# Designing a minibinder against a putative oxidoreductase from Actinomycetes

We start with an 82-residue minibinder that lays two helices against a putative oxidoreductase from Actinomycetes. Every structure and binding effect we discuss comes from computation, and none has been measured.

Here is the starting design: DREFLKEIILLLKDQLKNAVRRKATSKRLIVEYSAKRKKTSSKKEFKRLTELIAENKQNVENQKTSYKNAKVKLAAKEKELQ

And here is the target: MMTVYDSALTMEETTLRDAMSRFATGVSVVTVGGEHTHGMTANAFTCVSLDPPLVLCCVARKATMHAAIEGARRFAVSVMGGDQERTARYFADKRRPRGRAQFDVVDWQPGPHTGAPLLSGALAWLECEVAQWHEGGDHTIFLGRVLGCRRGPDSPALLFYGSDFHQIR

Structure prediction before any mutation:
């Protein structure tokens, strides 16, 4: 049985967005506290290094979060559990209030390293300071040095796949 | 926006359900870890289980607080929807 597709086969071209929809990710909420308080759902987040401990997130230059991270130079990441899909949708919704009022409808605690909101019930929390940032077209790559991280209770993860939210069972 | 308010109400209802479920899970884990702690002869394992029990006891209290807070917020948002 031939299992190899070669160049003689016609393959439909697709957009980058469509192709990337096949790359399953976790879901996080990036937060900033203090004067620039804001939260934003993101899936463009990854670990970069264990030693030194580095992560990155990619933030659209037009997003409110971009200015918030630039101003605060610190951010936190709450890794969303499967039972937090509505929270993830909320922090992606442009209708949400600005500033501190944004967090009135969720349960959270200030992070001990950054003061940024840590969302209660998350699978894990990371607190970061910005180490570097780099232009990436219409986004900025923020490289964060991890100041501290904690694991929450075991629970199924929230996934993003096919441009929609899913839960690991 | 009335549709957005309805979504907030659903989000708060989820928080109530999650608090109940998470509290129940932590109560079960306290029982389970306590039983394991009674059986172990390892000082390291005993200490680890003691820490897990304490964490889950704290989480029971945290979930009670989360439930209370979500209930107050939900009542306010349901009134706003009227």
């Amino acid at each position: 049985m031939m299992t190899v597709y070669d160049s003689a086969l016609t393959m439909e071209e697709t957009t980058l967005r469509d192709a990337m929809s096949r790359f399953a990710t976790g879901v996080s909420v990036v937060t900033v506290g203090g004067e620039h308080t804001h939260g934003m759902t993101a899936n463009a987040f990854t670990c970069v290094s264990l030693d030194p401990p580095l992560v990155l997130c990619c933030v659209a230059r037009k997003a409110t979060m971009h200015a918030a991270i630039e101003g605060a130079r610190r951010f936190a990441v709450s890794v969303m559990g499967g039972d937090q899909e509505r929270t993830a949708r909320y922090f992606a919704d442009k209708r949400r209030p600005r500033g501190r009022a944004q967090f009135d409808v969720v349960d959270w605690q200030p992070g001990p390293h950054t003061g940024a909101p840590l969302l209660s019930g998350a699978l894990a929390w990371l607190e970061c300071e910005v180490a570097q940032w780099h232009e990436g077209g219409d986004h900025t790559i923020f490289l964060g040095r991890v100041l501290g991280c904690r694991r929450g209770p075991d629970s199924p993860a929230l996934l993003f796949y096919g441009s929609d939210f899913h839960q690991i069972r | 926006d009335r549709e957005f308010l309805k979504e907030i109400i659903l989000l708060l209802k989820d928080q109530l359900k999650n608090a109940v479920r998470r509290k129940a899970t932590s109560k079960r884990l306290i029982v389970e870890y306590s039983a394991k702690r009674k059986k172990t002869s390892s000082k390291k394992e005993f200490k680890r289980l003691t820490e897990l029990i304490a964490e889950n006891k704290q989480n029971v209290e945290n979930q009670k607080t989360s439930y209370k807070n979500a209930k107050v917020k939900l009542a306010a948002k349901e009134k706003e929807l009227q």

The first helix supplies most of the interface. Its F4, I8 and L11 gather around the target's Y90. Its D1 and E7 form salt bridges with target R95, D14 with target R86, and R21 and R22 with target D83. Binder Q15, along with S66 and K73 on the second helix, hydrogen-bonds to the target stretch from D104 to D107.

Each round makes replacements in the best design so far. Residues numbered up to 82 here are the binder's, and higher numbers are the target's.

1. N18H/R21Y leaves us with a weaker predicted binder. On the first helix, H18 keeps the asparagine's hydrogen bond to the backbone of target D83, while Y21 turns a salt bridge with D83 into a hydrogen bond. R22 also loses touch with target G121. We cannot tell which replacement is responsible, and we keep neither.

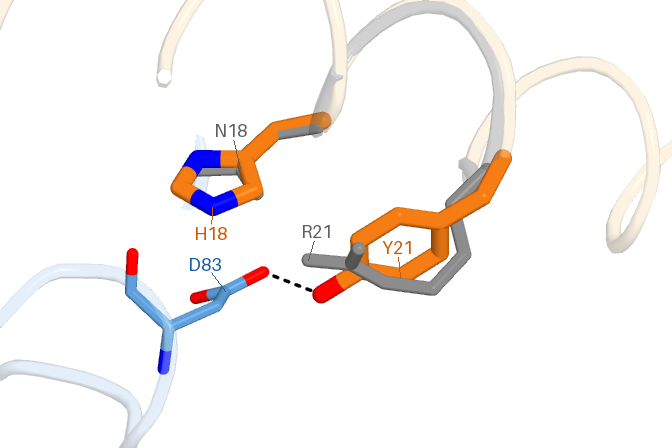
N18H/R21Y beside target D83, with old side chains in gray, new ones in orange and target residues in blue. In every panel, a dashed line is a polar contact in that particular model; some don't hold up in repeat predictions, and the text doesn't count them.

2. Our model suggests that D14Q/Q15T/N18R/S66H hinders recognition of the target. Q14 trades the salt bridge with target R86 for backbone hydrogen bonds, and T15 loses the bond to the V105 backbone, perhaps because threonine is too short. R18 and H66 preserve their predecessors' hydrogen bonds, so suspicion falls on positions 14 and 15.

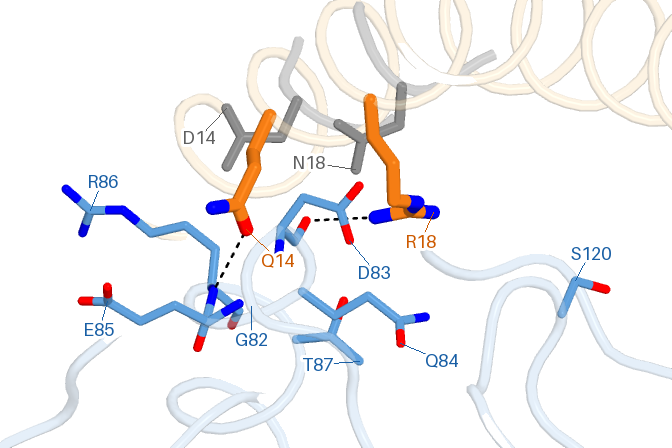
D14Q/N18R against target D83, Q84, E85 and R86.

3. The binder bearing E3D/L10R/Q15N/N18D is predicted to fall far short of the best design so far. D3 stays peripheral, and N15 still bonds to target V105. But R10 now puts a positive charge beside target R86, and D18 a negative one beside target D83. Repulsion is a plausible explanation, and we stay with the starting design.

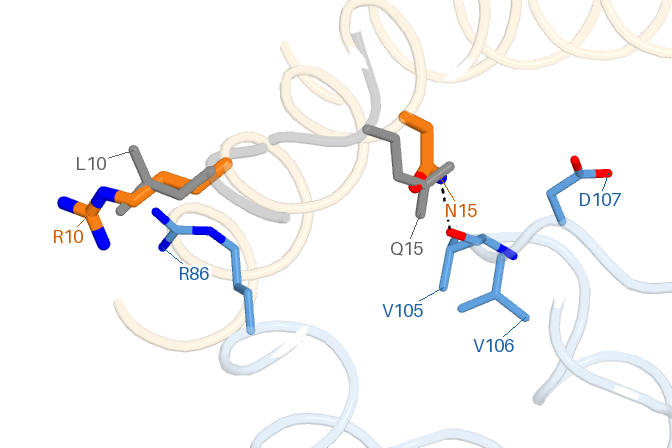
Q15N/L10R with target R86, V105, V106 and D107.

4. N18H/K73I gives an about equally good binder in the prediction. H18 again holds target D83. On the second helix, I73 gives up the lysine's hydrogen bonds to the D104 and V106 backbone. Meanwhile Q15 and R22 switch partners to target D107, and Q63 joins them, which may compensate. We do not carry these replacements forward.

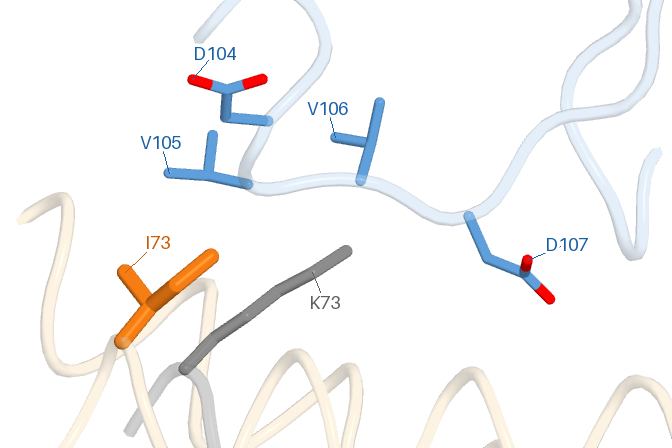
K73I beside the target stretch from D104 to D107.

5. Our model suggests that N59H/N62D enhances recognition of the target. Neither asparagine, both on the second helix, has a lasting contact. H59 now hydrogen-bonds to the backbone of target G152 and rests against G152 and P153, while D62 finds no regular partner. The new hold on this loop probably helps, though the replacements are not tested apart. We keep both.

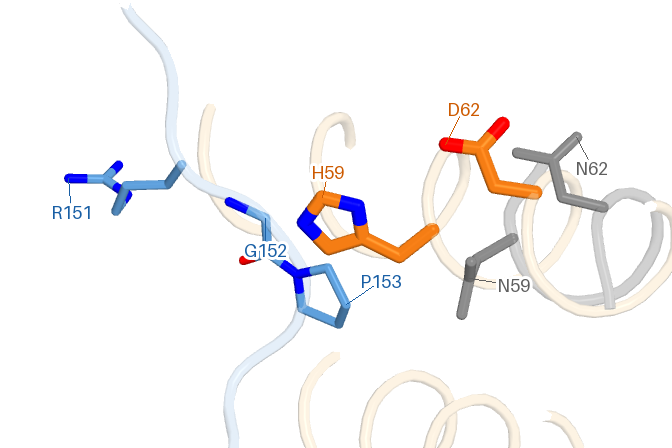
N59H/N62D near target R151, G152 and P153.

6. With N18H/R22E/H59Q/K77V, the modelled binder greatly underperforms the best design so far. H18 and E22 both let go of target D83, whose negative charge would tend to repel a glutamate. Q59 loses the G152 loop, V77 loses a faint contact with V105, and binder E55 parts from target R151. These losses probably add up.

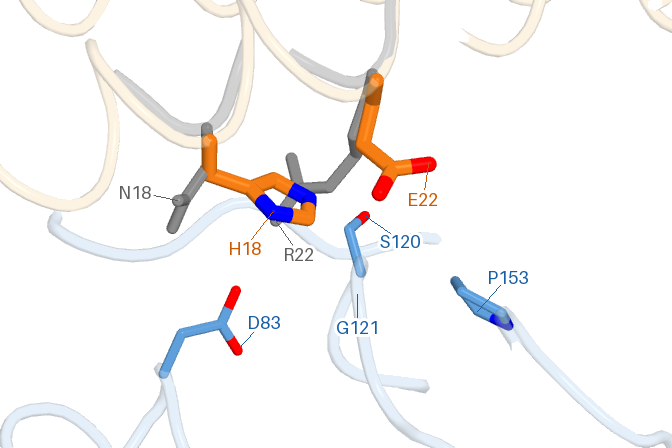
R22E/N18H near target D83, G121 and P153, with the old binder laid onto the new pose.

7. L11Y/N18Y makes for a much weaker predicted binder. L11 nestles among target R86, T87, Y90 and V105, and tyrosine there gains V106 but loses Y90 and V105, suggesting that it is too bulky. Y18 drops the backbone bond to D83. Binder Q15 and R21 also lose their bonds to V105 and D83.

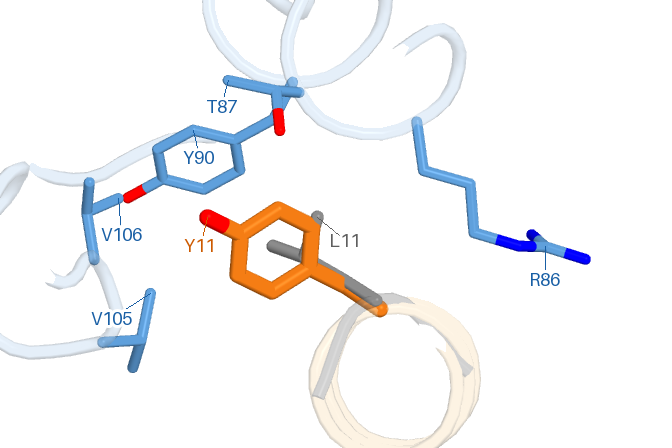
L11Y among target R86, T87, Y90, V105 and V106.

8. Our model suggests that E7D/L12F/L52D/Q63L impairs recognition. The acid at position 7, paired with target R86 in the best design so far, shifts to R95. F12, D52 and L63 turn glancing contacts into closer ones with target V105, R151 and P153. However, I8 leaves Y90, H59 loses its G152 bond and K73 no longer leans on D104, which may outweigh the gains.

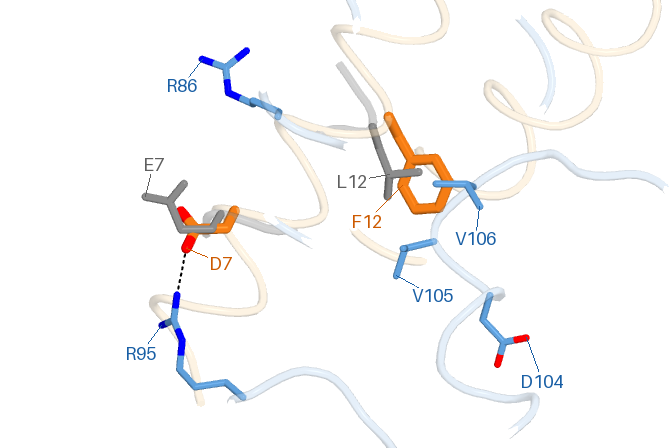
E7D/L12F with target R86, R95 and V105.

9. The binder bearing L10V/N18F/R21K/K73G is expected to perform much like the best design so far, which we retain. V10 still lies against target R86, and F18 against D83, though without the hydrogen bond. K21 and G73 lose their target contacts altogether. Apparently the polar bonds at positions 18, 21 and 73 can be spared, at least in this combination.

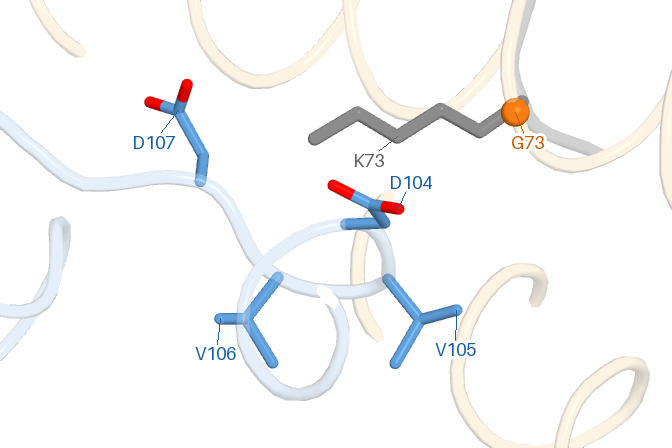
K73G beside target D104, V105, V106 and D107.

10. L52D/N69Y leaves the binder weaker by our calculation. D52 again forms a salt bridge with target R151, but Y69 loses the asparagine's hydrogen bond to D107. As in round 8, H59 also loses its bond to G152, so the new bridge may come at the expense of the neighboring loop contact.

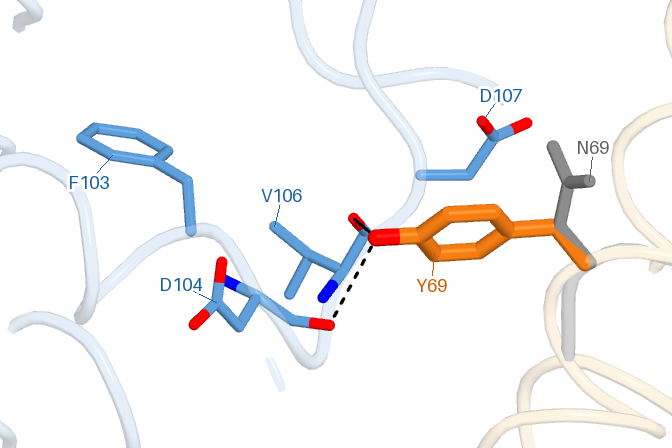
N69Y near target F103, D104, V106 and D107.

11. Our model suggests that I8L/R22N/E32K/A70V improves recognition of the target. L8 keeps the isoleucine's partners, target Y90 and V105. N22 gives up the D83 salt bridge but stays against P153, and K32 remains off the interface. V70 reaches target D107, which alanine does not, and Q15 adds contacts with V106 and D107. A closer fit along this stretch may explain the gain, and all four replacements go forward together.

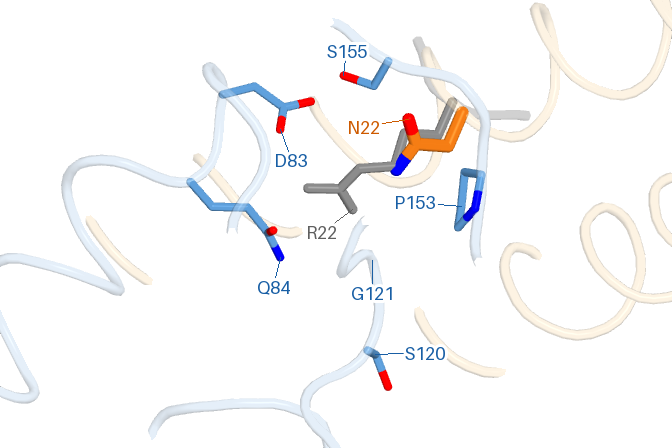
R22N with target D83, G121 and P153.

12. The binder carrying Q15M/N22M is predicted to underperform the best design so far. M22 adds contact with target G121. M15 still touches V106, but it lacks the amide that bonds to the V105 and D107 backbone, a likely cost. L11 also slips away from target T87 and V105.

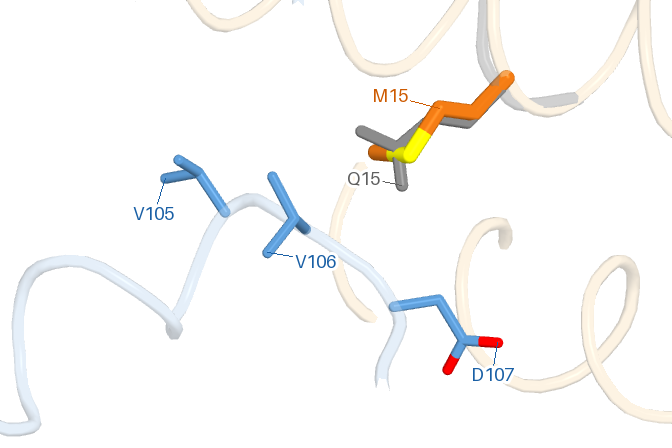
Q15M against target V105, V106 and D107.

13. E7Q/L12F yields a weaker binder in the model. Neutral Q7 escapes the like charge of target D93 but forfeits the R95 salt bridge. F12 meets V105 just as leucine does, while K73 loses contacts with F103, D104 and V106. Both rounds containing F12 loosen K73, so the larger ring may disturb this stretch.

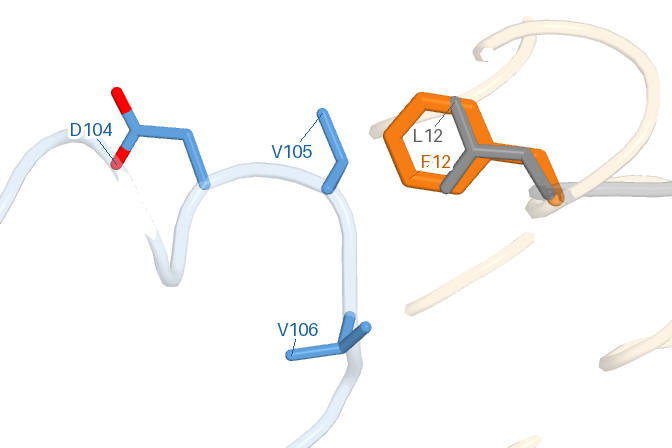
L12F beside target D104, V105 and V106.

14. Our model suggests that F4Q/L8E/N22Y/E55Q hinders recognition. Q4 only grazes target Y90, E8 loses it, and Q55 cannot keep the salt bridge with R151. Y22 spreads onto D83 and G121, but that apparently does not make up for the lost charge pair and the loss of nonpolar cover over Y90.

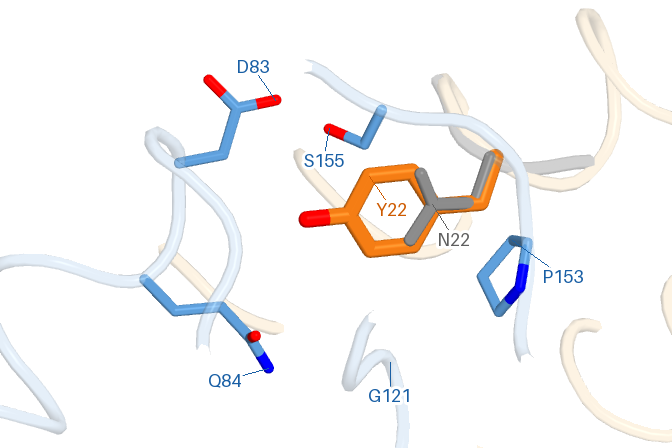
N22Y among target D83, G121 and P153.

15. The binder bearing F4Y/L52A is computed to perform about like the best design so far, and we keep neither replacement. Y4 stays against target R95 and exchanges its Y90 contact for a hydrogen bond to the R96 backbone, perhaps an even trade. A52 loses only a marginal contact with R151.

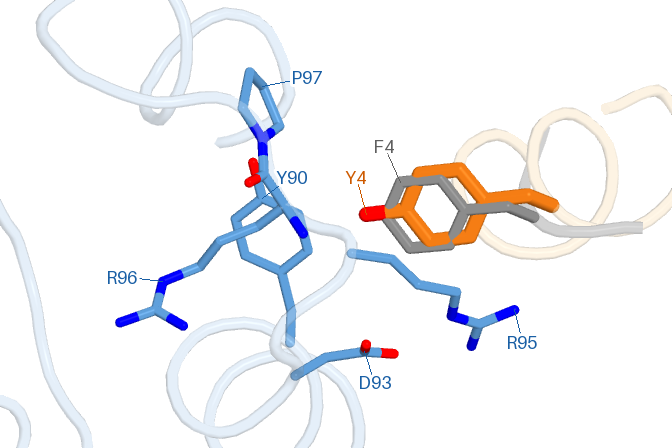
F4Y with target Y90, R95 and R96.

The best design overall is the one from round 11. It carries I8L/R22N/E32K/N59H/N62D/A70V and is predicted to bind better than the start, with a confidently modelled interface.

Here is its sequence: DREFLKELILLLKDQLKNAVRNKATSKRLIVKYSAKRKKTSSKKEFKRLTELIAENKQHVEDQKTSYKNVKVKLAAKEKELQ

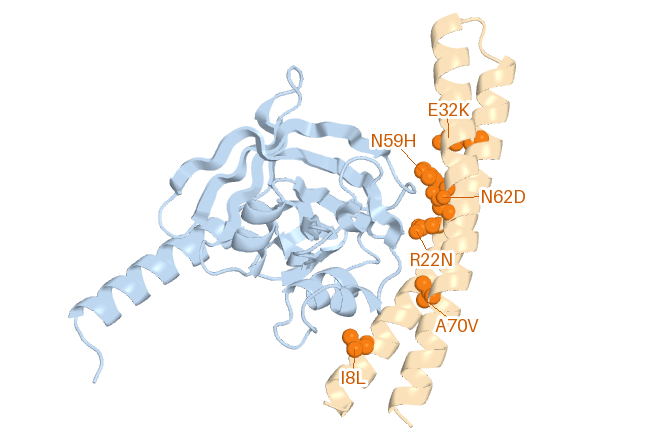
The whole final complex, with the target in pale blue, the binder in pale orange and side chains that differ from the start as orange spheres.

So what does this target want? Because replacements always come in groups, our answers for single positions are inferences. On the binder's first helix, the predictions favor an aromatic ring at 4 and leucines at 8, 11 and 12, covering the patch around target Y90 and V105. They favor acids at 7 and 14, facing R95 and R86, and glutamine at 15 to bond to the target backbone.

On the second helix, they favor H59 against the G152 loop, flanked by E55 and D62, which in the final model pair with target R151 and R150. S66 and N69 offer hydrogen bonds to target D107, with V70 close against it. Binder positions 18, 21, 22 and 73 tolerate some change.

The predictions argue against a positive charge at 10, acids at 18, 22 or 52, large rings at 11, 12 or 69, and strongly polar side chains at 4 and 8. Above all, they favor added contacts that leave the hold around Y90 and the neighboring backbone intact.